User: What surface does this minibinder cover on 5-formyltetrahydrofolate cyclo-ligase from an Erysipelotrichia bacterium?

Target sequence: MNKDKQRKIIRNRLKRLSIFEKMVYSDIISQKLFDLIEVYNPKIVMSYMALEDEVNLKRLHSLLSRKGIKLCFPVVEEDVINAYMSNRFAKGRFNILQPEDGIMIKKEDIDIIVVPCVGFDNNANRLGHGKGYYDKYLQDYQGKKFSAAFEIQKLNKIDTEQNDVKMNRIITEKGVYL

Starting binder: SESIVKQIEDNPKKLMEVAMKQLGDNEEATVTLEDDKGKKYELVFPRKEFIEGFKGGAKDPKFKKKMDEALKKVQ

Reply: It mainly covers a helical stretch running from the target's nonpolar F20, M23, V24 and I28 to its polar Q31, K32 and D35, with R59, E173 and K174 nearby. Every structure and outcome here is a computer prediction, not a laboratory measurement.

User: Would the binder mutation Y41→F be worth keeping?

Reply: No, predicted binding falls sharply. Y41, on the second strand, rests against the target's I28 and Q31. Removing its hydroxyl leaves no reliable binding pose, suggesting that this partly polar site favors a polar tip on the ring.

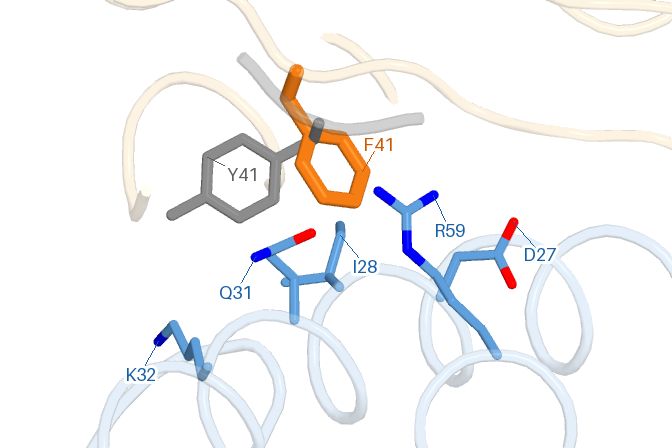
Y41→F near target I28, Q31 and K32, with the old side chain gray, the new one orange and target residues blue. Only one of the repeated predictions is pictured each time, with dashes for its possible hydrogen bonds; the discussion ignores those that don't recur across predictions.

User: Is G56→E a good idea or a bad one?

Reply: A good one: predicted affinity rises greatly. G56, in the third helix, has no lasting target contact. Glutamate reaches the target's S18 and I19 and hydrogen-bonds to the I19 backbone, probably anchoring this edge. Binder L15 also gains contact with target V24. This becomes the best design so far.

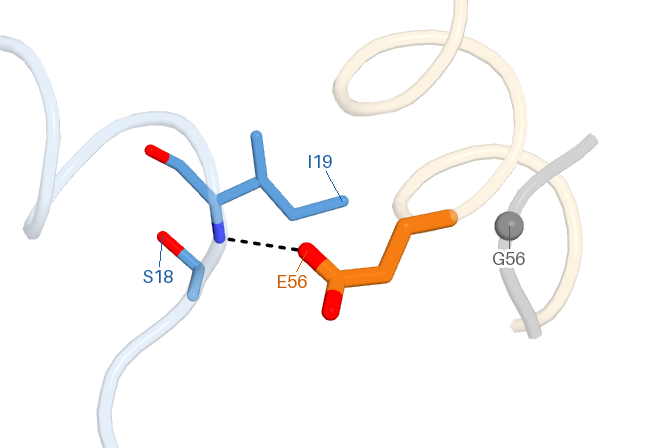
G56→E beside target S18 and I19, with the old binder laid onto the new pose.

User: Would adding G53→L leave binding unaffected?

Reply: No, modelled binding drops steeply. G53, in the same helix, only grazes target I19. Leucine presses against I19 and F20, but the binder loses its E9 salt bridge to K174, its F50 contact with F20 and its E56 contact with S18. The added bulk may wedge the surfaces apart.

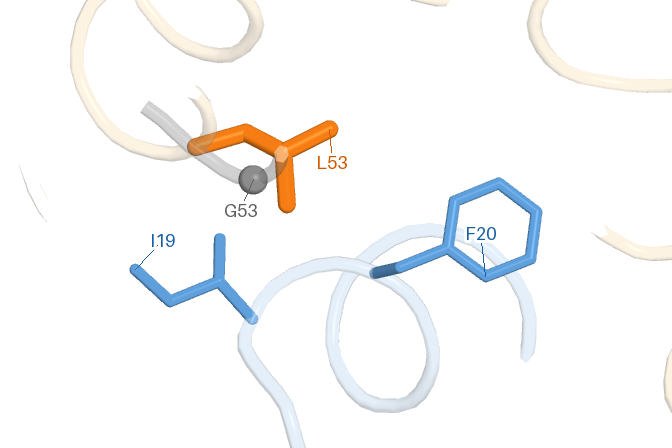
G53→L beside target I19 and F20.

User: Are M16→T and E42→K worth adopting together?

Reply: No, expected binding is much weaker, with no dependable pose. Binder M16, in the second helix, lies against target F20, while E42, on the second strand, makes a backbone hydrogen bond to Q31 and a salt bridge to R59. This variant cannot separate shortening one side chain from reversing the other's charge.

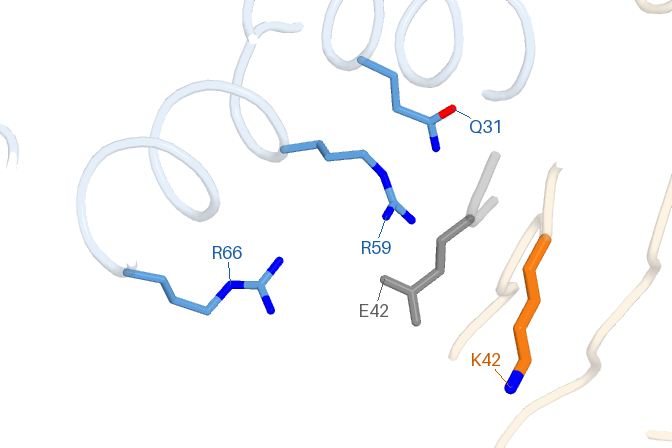
E42→K near target Q31, R59 and R66.

User: Y41→N with E42→D: good or bad?

Reply: Bad: computed affinity falls a long way, and the pose becomes uncertain. Y41 now spans the target's I28, Q31 and K32, which asparagine probably cannot cover. Aspartate keeps the charge facing R59 but has less reach, so either mutation could contribute.

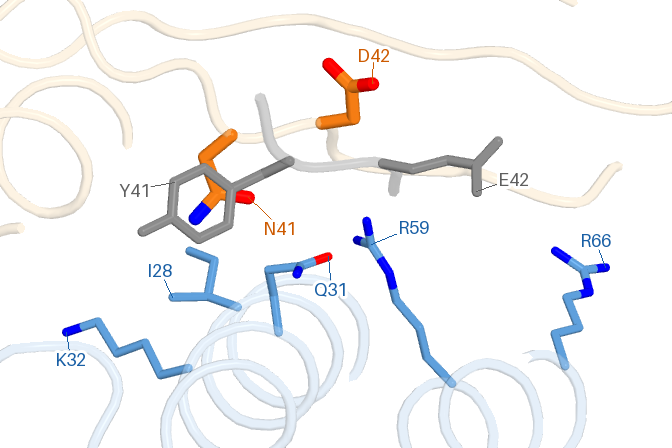
Y41→N and E42→D near target I28, Q31, K32 and R59.

User: Is binding indifferent to E49→M?

Reply: No, it is predicted to weaken. E49, in the third helix, brushes the target's I19 and M23. Methionine settles against M23, but binder L15 loses V24 and E56 loses S18, perhaps outweighing the new nonpolar contact.

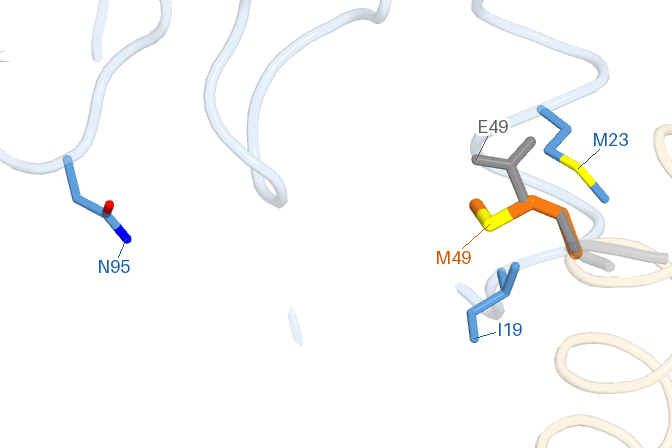
E49→M near target I19 and M23.

User: Would V44→A with E49→D be worth keeping?

Reply: No, predicted binding declines heavily, and no convincing pose remains. V44 hydrogen-bonds through its backbone to target D27. Alanine retains that backbone but favors strands less, and aspartate shortens a side chain at the interface's edge. Their separate effects are unresolved here.

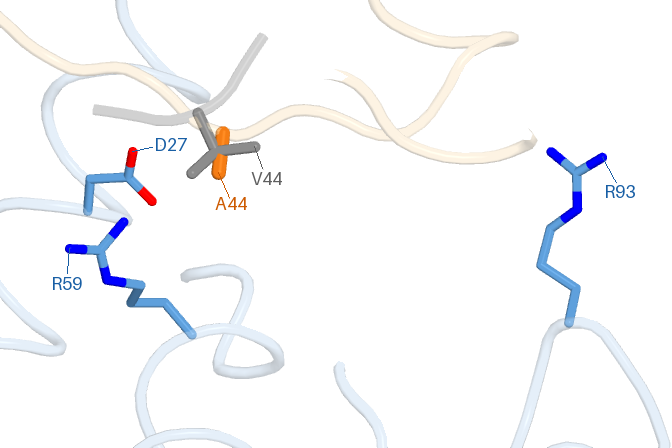
V44→A near target D27, R59 and R93.

User: Is L15→R a good move?

Reply: No, modelled affinity drops sharply, without a trustworthy pose. L15, in the second helix, sits against target V24, a nonpolar surface that probably accommodates a charged arginine poorly.

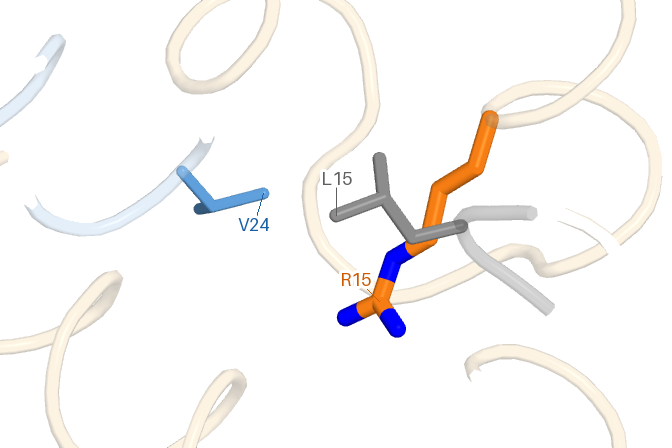
L15→R beside target V24.

User: Would M16→W with K40→L leave binding as it is?

Reply: No, computed binding is far weaker and the pose is unresolved. M16 contacts target F20, while K40, on the second strand, only skims Q31. Tryptophan might crowd F20, but the lysine's replacement could also matter.

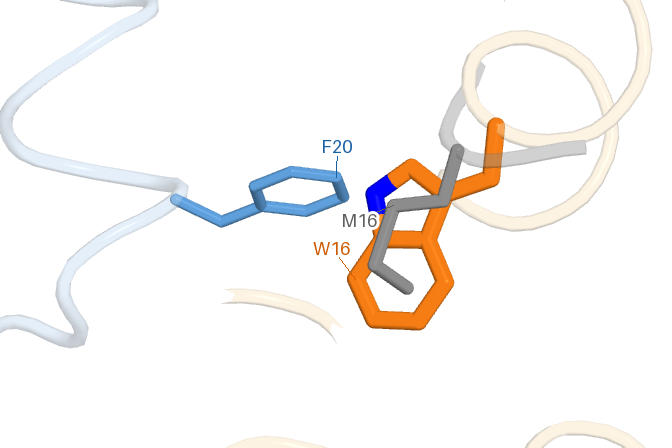
M16→W beside target F20.

User: Is E49→D worth adopting alone?

Reply: No, expected binding declines. Aspartate rests on target M23 where glutamate only brushes I19 and M23, so the contacts don't explain the loss. It is milder than with V44→A included, suggesting that the alanine adds harm in that pair.

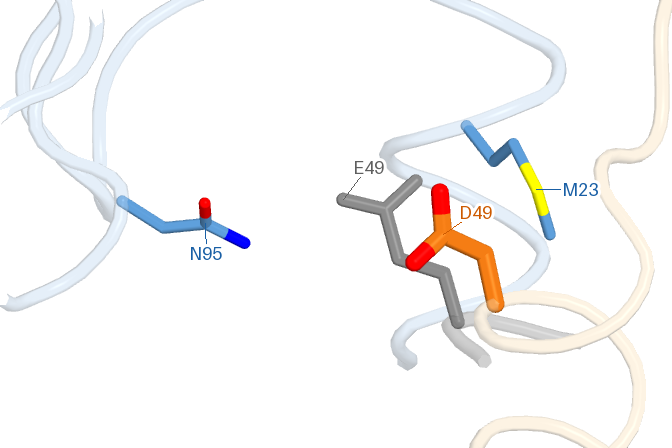
E49→D near target M23 and N95.

User: F54→L with F63→K: good idea or bad?

Reply: Good: predicted affinity climbs substantially. Neither phenylalanine holds a steady target contact in the best design so far. L54, in the third helix, now fits against target F20, while K63, in the fourth, makes no lasting contact. Better packing around F20 is plausible, but neither mutation is tested alone. Both carry forward with E56.

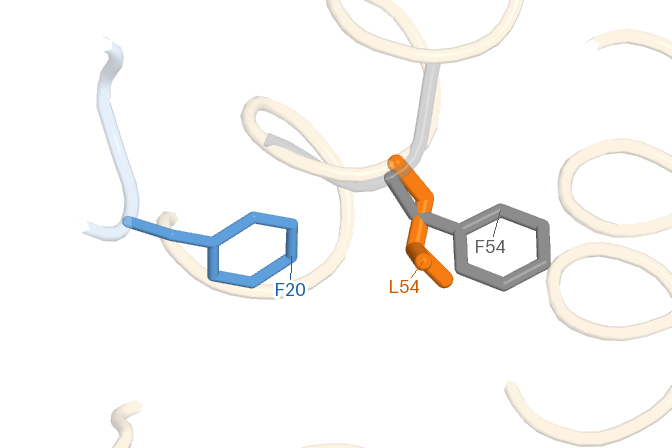
F54→L beside target F20.

User: Is binding unchanged by V44→I with F45→W?

Reply: No, it drops steeply in the prediction. Both larger residues keep their target partners: D27 and R59 for position 44, M23 and V24 for position 45. However, binder Y41 loses K32, and E42 loses its backbone hydrogen bonds to Q31 and R59. The extra bulk may displace the strand.

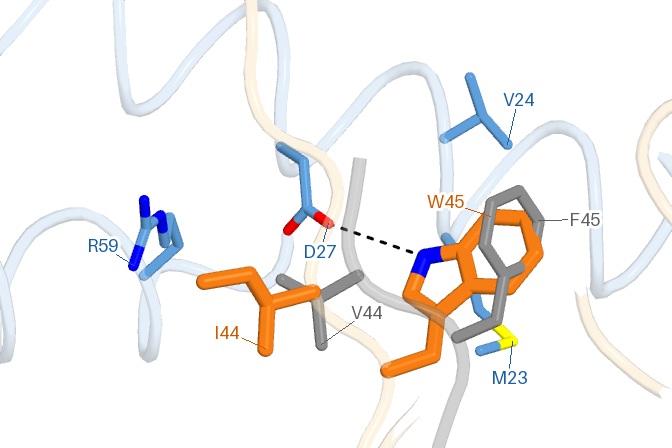
V44→I and F45→W near target M23, V24, D27 and R59.

User: Would E42→R be worth keeping?

Reply: Not especially; predicted binding barely changes, so E42 stays. Its salt bridge to target R59 and backbone bonds to Q31 and R59 disappear, as does binder Y41's contact with K32. Arginine lies against R59, close to the like charges of R59 and R66. That packing may compensate, and the salt bridge appears dispensable.

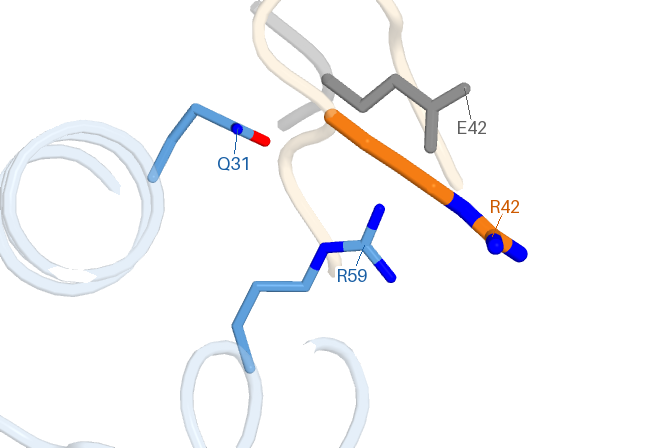
E42→R near target Q31 and R59.

User: Is L43→N good or bad for binding?

Reply: Bad: modelled affinity falls dramatically, leaving no credible pose. L43, on the second strand, covers target V24. A polar amide there would probably give up water without finding a hydrogen-bond partner.

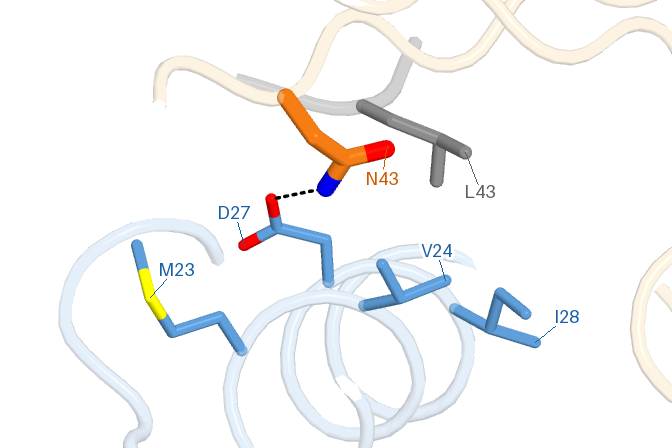
L43→N near target M23, V24, D27 and I28.

User: Would F50→A with E52→R make no difference?

Reply: It would make one: computed binding weakens. In the third helix, F50 rests on target F20, whereas alanine only grazes F20 and M23. Binder position 52 goes from brushing I19 to leaning on it and forming a salt bridge with the target's own E52. Binder E42 and F45 also gain packing on R59 and F20, respectively. Losing the ring may outweigh all this, though neither mutation is isolated.

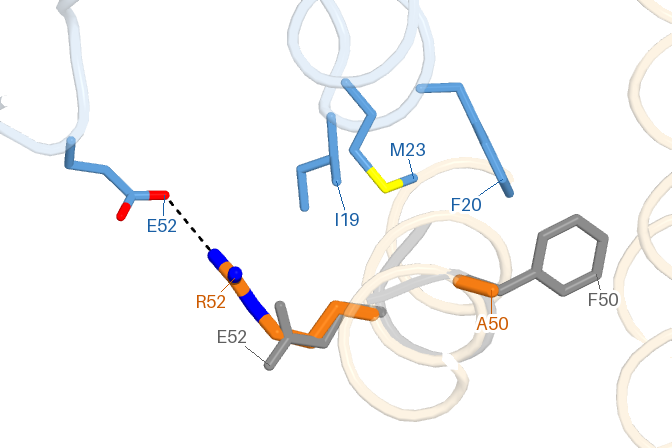
F50→A and E52→R near target I19, F20, M23 and E52.

User: Should K39→Y with F50→M be kept?

Reply: No, predicted binding declines greatly. Binder K39, on the second strand, forms a salt bridge with target D35, while tyrosine finds no steady partner. Methionine also makes much less contact with F20 than F50 does. Either loss could be responsible.

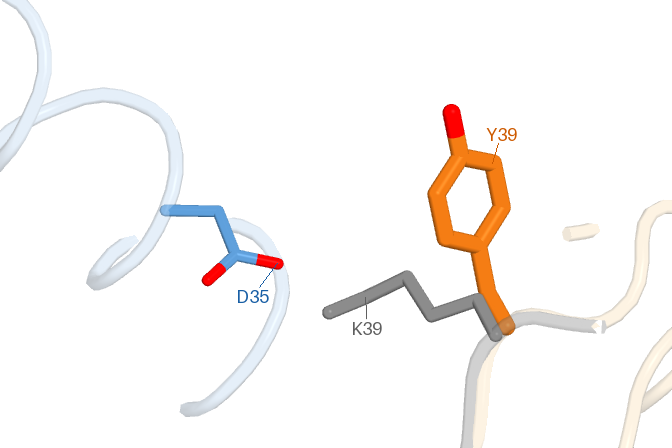
K39→Y beside target D35.

User: Which design is best overall?

Reply: The one combining G56→E, F54→L and F63→K. Its interface is confidently modelled, and it is predicted to bind far better than the starting design.

Final binder: SESIVKQIEDNPKKLMEVAMKQLGDNEEATVTLEDDKGKKYELVFPRKEFIEGLKEGAKDPKKKKKMDEALKKVQ

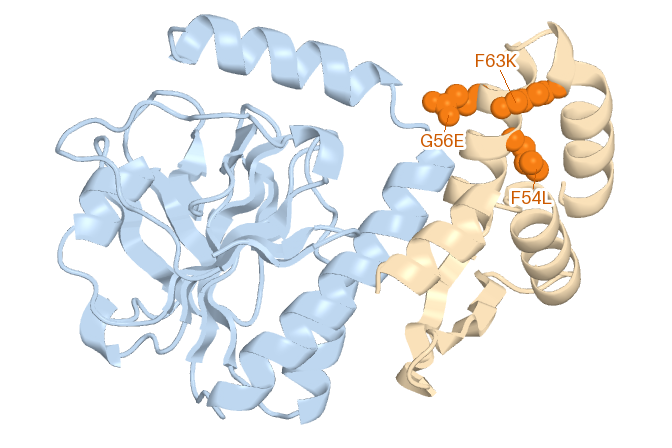
The whole final complex, with the target pale blue, the binder pale orange and side chains that differ from the start as orange spheres.

User: What does this target want from a binder?

Reply: The predictions favor closely fitted nonpolar side chains over its helix: binder M16, F50 and L54 around target F20, and L43 and F45 on V24, with F45 also covering M23.

Around that patch, they favor tyrosine at binder position 41 against I28, Q31 and K32, and glutamate at 56 bonding to the I19 backbone. The preferred design also keeps V44's backbone bond to D27 and salt bridges from K39 to D35 and E9 to K174, though their individual value is untested. Position 42 accepts glutamate or arginine, while 49 prefers glutamate to methionine or aspartate.

The predictions disfavor polar or charged replacements facing V24, such as R15 or N43, a bulky leucine at 53, and enlarging 44 and 45 together. A new contact is a poor trade when it comes with the loss of established ones.